The target was a glutaredoxin from Fructobacillus, a member of a family of small redox proteins.

Target sequence: MLKLYTRRTCAECAATKLYLKTKKVDYEEISLDKNPDLYDRFKAEGKKRTPIVESSIGDWLGFSPKKLSEYAQSLS

Starting antibody Fv: VH: QVQLVQSGAEVKKPGASVKVSCKASGYTFDDGPLHWVRQAPGQGLEWMGYIFPFIDLTKYNEKFKGKATMTSDTSASTAYMELSSLRSDDTAVYYCARGSDGSSVFSYWGQGTTVTVSS VL: DIVMTQSPSTLSASVGDRVTITCKASQSIYDFLAWYQQKPGKAPKLLISDADSLQSGVPSRFSGSGSGTEFTLTISSLQPDDFATYFCQQYYELPWTFGQGTKLEIK

Computed backbone of the complex, before any changes:
Amino acid sequence: MLKLYTRRTCAECAATKLYLKTKKVDYEEISLDKNPDLYDRFKAEGKKRTPIVESSIGDWLGFSPKKLSEYAQSLS
Amino acid sequence: QVQLVQSGAEVKKPGASVKVSCKASGYTFDDGPLHWVRQAPGQGLEWMGYIFPFIDLTKYNEKFKGKATMTSDTSASTAYMELSSLRSDDTAVYYCARGSDGSSVFSYWGQGTTVTVSS
Amino acid sequence: DIVMTQSPSTLSASVGDRVTITCKASQSIYDFLAWYQQKPGKAPKLLISDADSLQSGVPSRFSGSGSGTEFTLTISSLQPDDFATYFCQQYYELPWTFGQGTKLEIK
């Protein structure tokens, strides 16, 4: 299942969630606001852009309709 | 490099409308949000809303609902904001702005468009 | 709406001075705080995000601190280029809001 790491008022996070909901793709949302140690680890890895996406087809940062479409197709 | 270039200054009478443009370059226009921020003379900044063209997502500050209409033309990499039923207190500099790191902070700004509403 | 209140409204200082500008939020915004510099006739320039993260290309004499409801912007040794107006911005909760600004003037 795709993991989506988000922050509050993140427009790309909102766009990613809307895309996934519209395509009826399941995902697990993990709030970085509620997990500051995890966010600190991501920042140390150079992952500063949100959402942070972890999936079976790979990982990426930010809103990526290409990657989201590829992931959705991989489920069929 | 990211650039945001806005349309020129406008002088309008009360009751008119105005459409401000913001042409973007140096990034994929419709894959991210573009924000509008206003600054009245001698005053602070007010966030008006954003448009996210790819997913057709628009978010308005409630204060500007009914006043502002945000649209875009992805083929021209251009965002628009129309202000209707102009009043003198709509006089301000209007900026388009964009973040860079998935955050809701504005790393890139247009040069601003001055809209003057006077009778 | 979350109200952002800056102090002082105007600050007079000399080149070489250490200056501190304060921003208070009407409720906790955690670290969702940015600082901007604006010169007359120009768009704002982002200095600091996430309360303390200095933007690329911004001189190291600028620093930010704070969390929750109180935040500070510090310039360790004021330079001529630093005379401008400074704004804080919260991005914790929509609508995003800015402080009223602090004008930093040459003494």

The site centered on a target loop carrying R7, R8 and T9, beside a helix presenting A11, E12, A15 and L18. Binder residues are marked HC (heavy chain) or LC (light chain) and numbered sequentially along each chain. Every structure and outcome here was computed, and nothing was measured. Each step made swaps in the parent, the best design up to that point.

## Step 1: CDR-H1 and CDR-L3

With HC P33W and LC W96T, predicted binding suffered badly. The proline had rested on target A11 and the tryptophan on target T9. The variant could not be placed reliably, so crowding at one spot and a cavity at the other remained guesses.

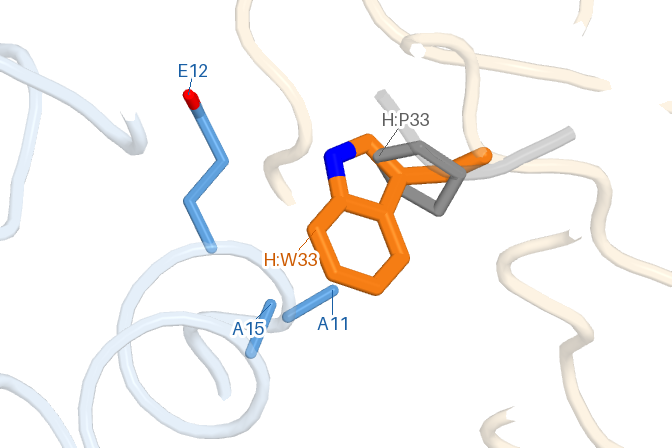
HC P33W near target A11, E12 and A15, with the old side chain gray, the new one orange and target residues blue. Only one of the repeated predictions is pictured each time, with dashes for its possible hydrogen bonds; the discussion ignores those that don't recur across predictions.

## Step 2: Two phenylalanines

With HC F52L and LC F32L, the modelled hold loosened sharply. HC F52 had covered target A11, E12, A15 and F63, while LC F32 lay against target R7, R8 and D33. No dependable structure emerged, but leucine may have lacked the breadth to replace one or both rings.

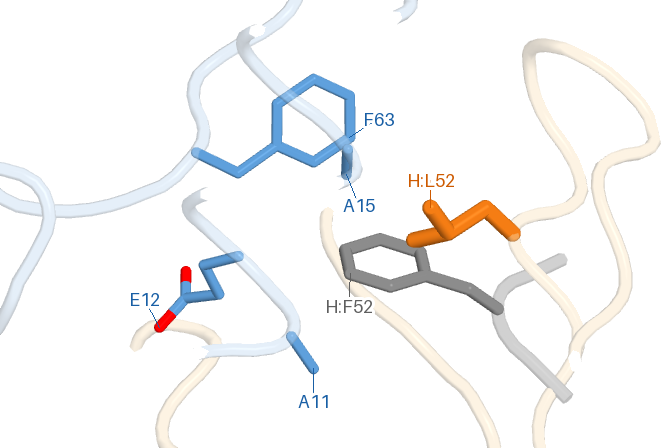
HC F52L near target A11, E12, A15 and F63.

## Step 3: Larger side chains in CDR-H3

Predicted affinity after HC D101W and HC S104M was reduced. The aspartate had skirted target K48, R49 and T50, and the serine had hydrogen-bonded to the target T9 backbone. Bulky hydrophobic groups perhaps suited this polar patch poorly, though the variant's placement was uncertain.

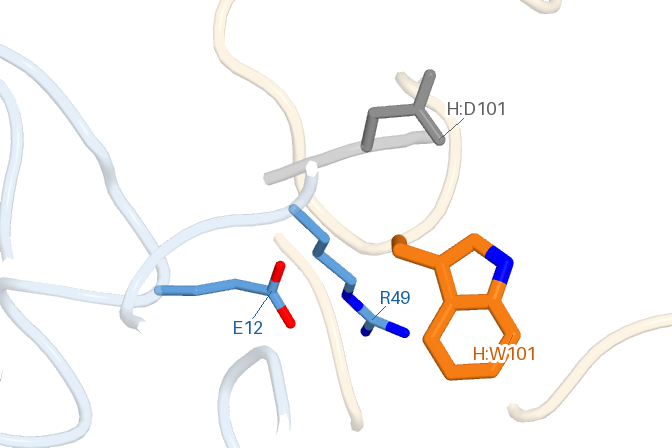
HC D101W, overlaid on the parent's pose, near target E12 and R49.

## Step 4: A CDR-H3 glycine

Compared with the parent, the binder carrying HC G102D gained predicted affinity and was carried forward. The aspartate only grazed target R7, but HC S103 now met target E12, LC D31 hydrogen-bonded to target Y39, and the LC Y91 backbone to target R7. Replacing glycine may have steadied the loop while adding charge complementary to a basic surface.

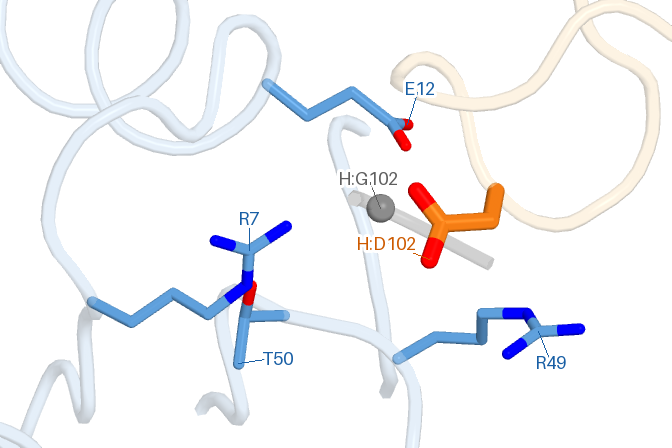
HC G102D near target R7, E12, R49 and T50.

## Step 5: CDR-H2 and CDR-L3

HC Y50L with LC L94V was a predicted setback. Both smaller side chains drew back from their partners, target A11 and T9 respectively, suggesting that reach mattered at one position or both.

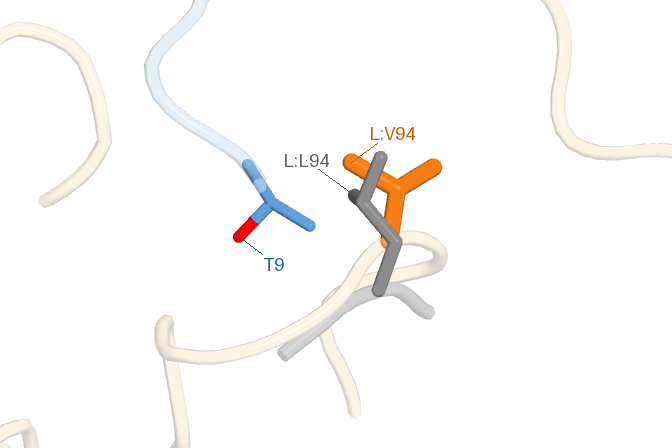
LC L94V beside target T9.

## Step 6: A CDR-H3 serine

The HC S104D variant's computed binding roughly paralleled the parent's, and it was not kept. The aspartate hydrogen-bonded to target T50, and LC D50 gained a salt bridge to target R7. However, the new charge sat near acidic target E12, and two LC backbone hydrogen bonds disappeared, plausibly cancelling the gains.

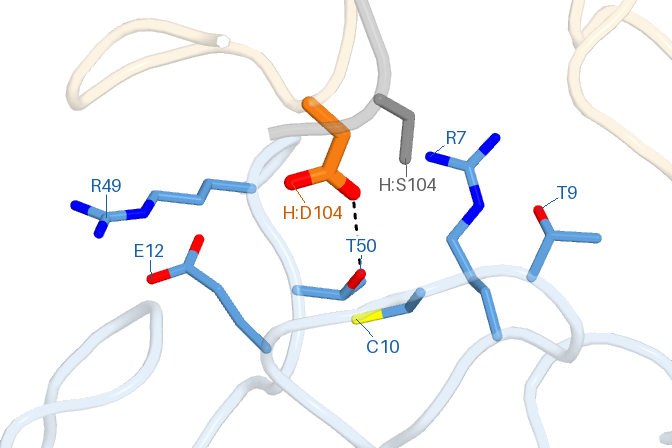
HC S104D among target R7, T9, E12, R49 and T50.

## Step 7: A CDR-H2 tyrosine

With HC Y50I alone, predicted binding suffered. Isoleucine scarcely reached target A11, and the binder shifted, taking HC P33 off that alanine too while HC L57 settled on target A15 and L18. Together with step 5, this suggested that an aliphatic group could not replace the ring.

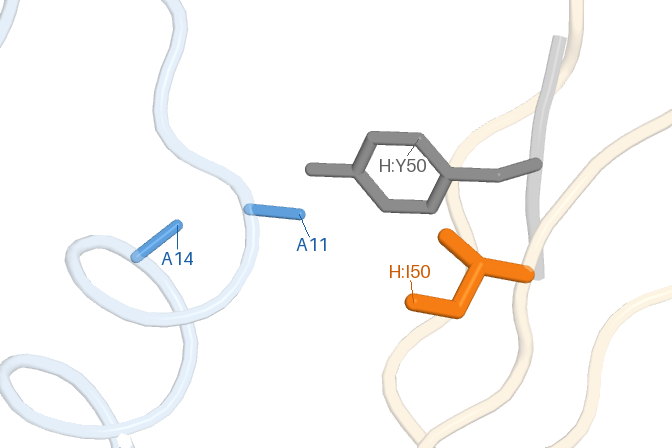
HC Y50I near target A11 and A14.

## Step 8: CDR-H2 and CDR-L1

With HC I55P and LC Y30F, the modelled grip loosened. Proline kept contact with target A15 and L18 and added F63, while phenylalanine lost tyrosine's faint contact with target P36. These contacts did not explain the decline, though backbone strain or the missing hydroxyl might.

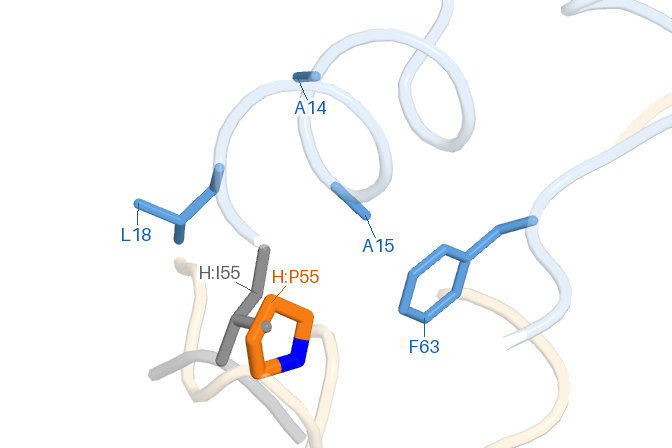
HC I55P near target A14, A15, L18 and F63.

## Step 9: Two CDR-H2 positions

Expected affinity after HC F52M and HC L57R fell. Methionine kept most of the ring's partners but lost target A15, and arginine gave up leucine's close fit against target A14. Thinner nonpolar coverage of the helix apparently outweighed a new salt bridge from LC D50 to target K43.

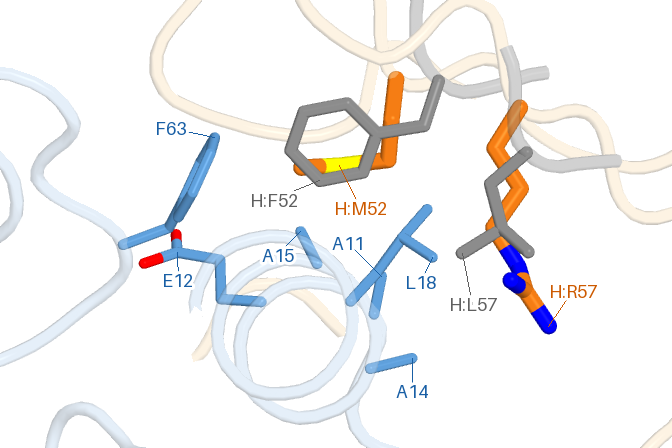
HC F52M and HC L57R near target A11, E12, A14, A15, L18 and F63.

## Step 10: Two acidic residues

Relative to the parent, the binder carrying HC D102Y and LC E93D lost predicted affinity. The tyrosine leaned on target K48, and the shorter CDR-L3 acid preserved the salt bridge to target R8, but HC S103 left target E12. Removing the charge introduced in step 4 may have contributed.

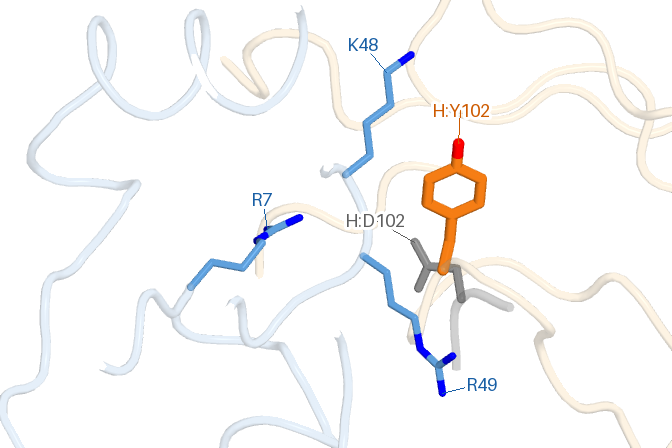
HC D102Y near target R7, K48 and R49.

## Step 11: Opposite charges

HC G32R with HC S104D was a predicted improvement and became the parent. Where the CDR-H1 glycine had made no lasting contact, arginine formed a salt bridge with target E12, despite lying near target R49. The aspartate again hydrogen-bonded to target T50. Since HC S104D alone had been neutral, the arginine appeared decisive, possibly in part by easing repulsion between that aspartate and target E12.

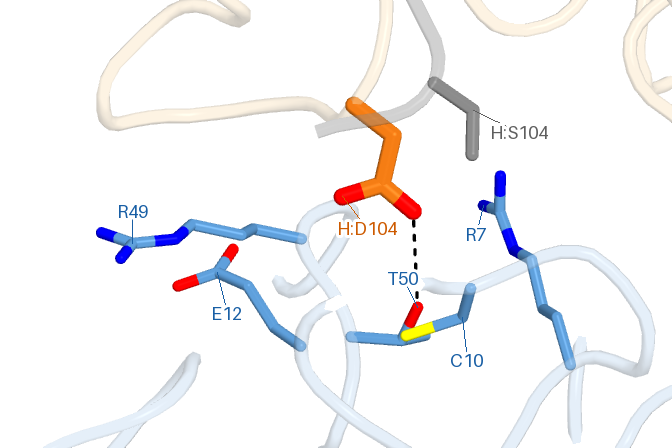
HC S104D near target R7, E12, R49 and T50, with the old binder overlaid on the new pose.

## Step 12: CDR-H2 and CDR-H3

The variant with HC I55V and HC G99I outperformed the parent in predicted binding and replaced it. Valine still covered target A15 and L18, and the new isoleucine only brushed target E12. Farther away, LC Y30 settled against target Y39 and hydrogen-bonded to target D40. The benefit may therefore have been indirect, and neither swap could be credited alone.

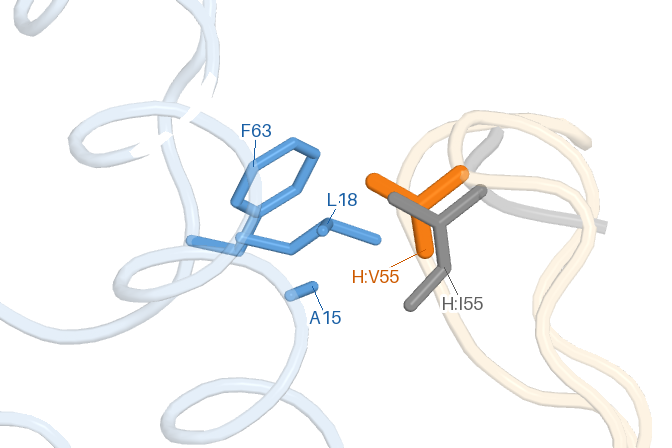
HC I55V near target A15, L18 and F63.

## Step 13: CDR-L1 and CDR-L3

With LC F32I and LC E93N, computed binding was essentially unaffected, so the parent stayed. Isoleucine retained target Y39 but lost target R7, while asparagine gained a hydrogen bond to target R8. These changes may have balanced out.

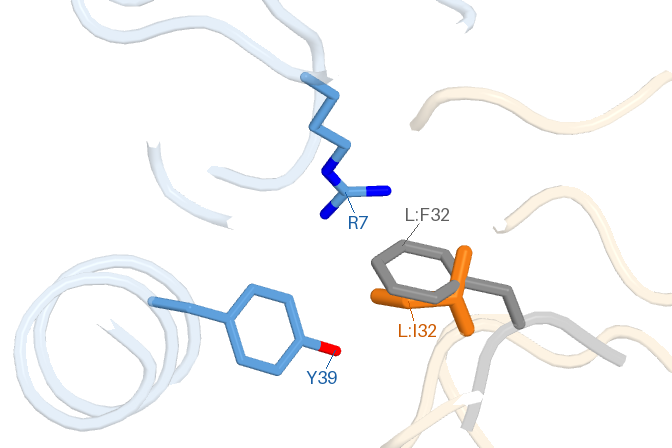
LC F32I near target R7 and Y39.

## Step 14: CDR-H3 and CDR-L1

With HC D102Y and LC F32I, the predicted hold weakened. The tyrosine kept a backbone hydrogen bond to target R49, but isoleucine hardly reached target R7 or Y39. Both variants containing HC D102Y had now fared worse, hinting that the acid was preferable, although that swap was never tested alone.

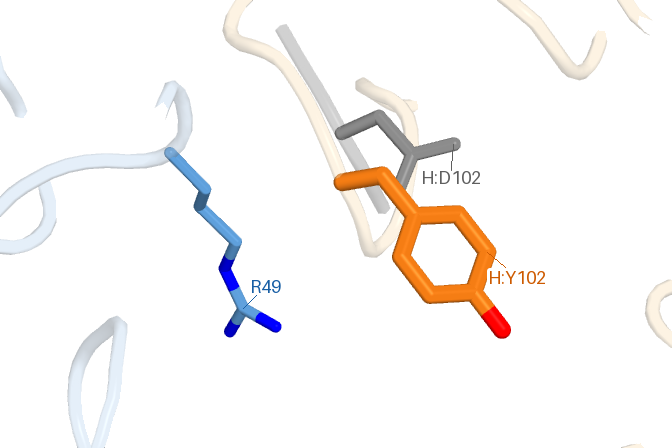
HC D102Y beside target R49.

## Step 15: CDR-H3 and CDR-L3

Against the parent, the binder carrying HC S107G and LC L94Y showed a gain in predicted affinity and was kept. HC position 107 made no stable target contact before or after, and tyrosine, like leucine, lay on target T9. Meanwhile, HC D104 nestled against target R7 and R49, though some polar contacts elsewhere vanished. A broader ring, a more pliable CDR-H3, or both could have been responsible.

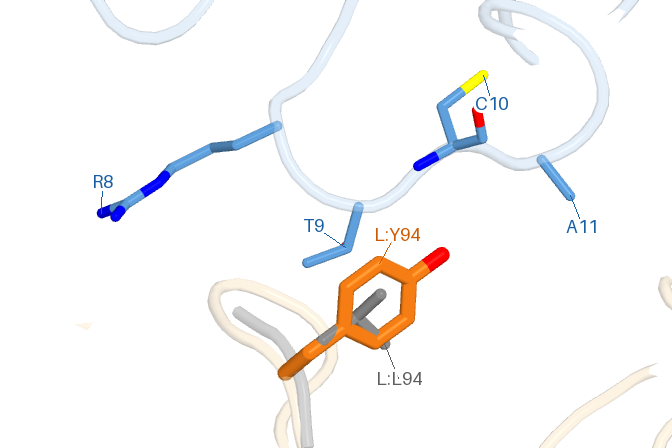
LC L94Y near target R8, T9, C10 and A11.

## The resulting design

The best design came from step 15 and was predicted to bind far better than the start. It carried HC G32R, I55V, G99I, G102D, S104D and S107G, plus LC L94Y.

Final sequence: VH: QVQLVQSGAEVKKPGASVKVSCKASGYTFDDRPLHWVRQAPGQGLEWMGYIFPFVDLTKYNEKFKGKATMTSDTSASTAYMELSSLRSDDTAVYYCARISDDSDVFGYWGQGTTVTVSS VL: DIVMTQSPSTLSASVGDRVTITCKASQSIYDFLAWYQQKPGKAPKLLISDADSLQSGVPSRFSGSGSGTEFTLTISSLQPDDFATYFCQQYYEYPWTFGQGTKLEIK

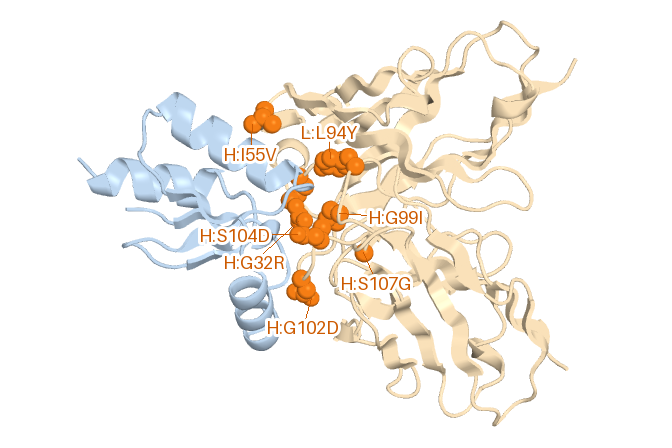
The final complex, with the target pale blue, the binder pale orange and the changed side chains as orange spheres.

Along the target helix, the predictions favored broad nonpolar coverage: aromatic rings at HC 50 and 52 over target A11 and its neighbors, and a branched aliphatic residue at HC 55 against target A15 and L18. Rings also featured at LC 30 and 32 around target Y39, and at LC 94 and 96 around target T9.

Around these, the predictions favored complementary charge: arginine at HC 32 for target E12, with aspartates at HC 102 and 104 toward the basic patch around target R7 and R49. Acidic LC D31, D52 and E93 supplied further salt bridges to target K43 or R8. The models argued against trading the CDR-H2 rings for nonaromatic side chains and, less certainly because those swaps came in pairs, against bulky uncharged residues at HC 101, 102 and 104.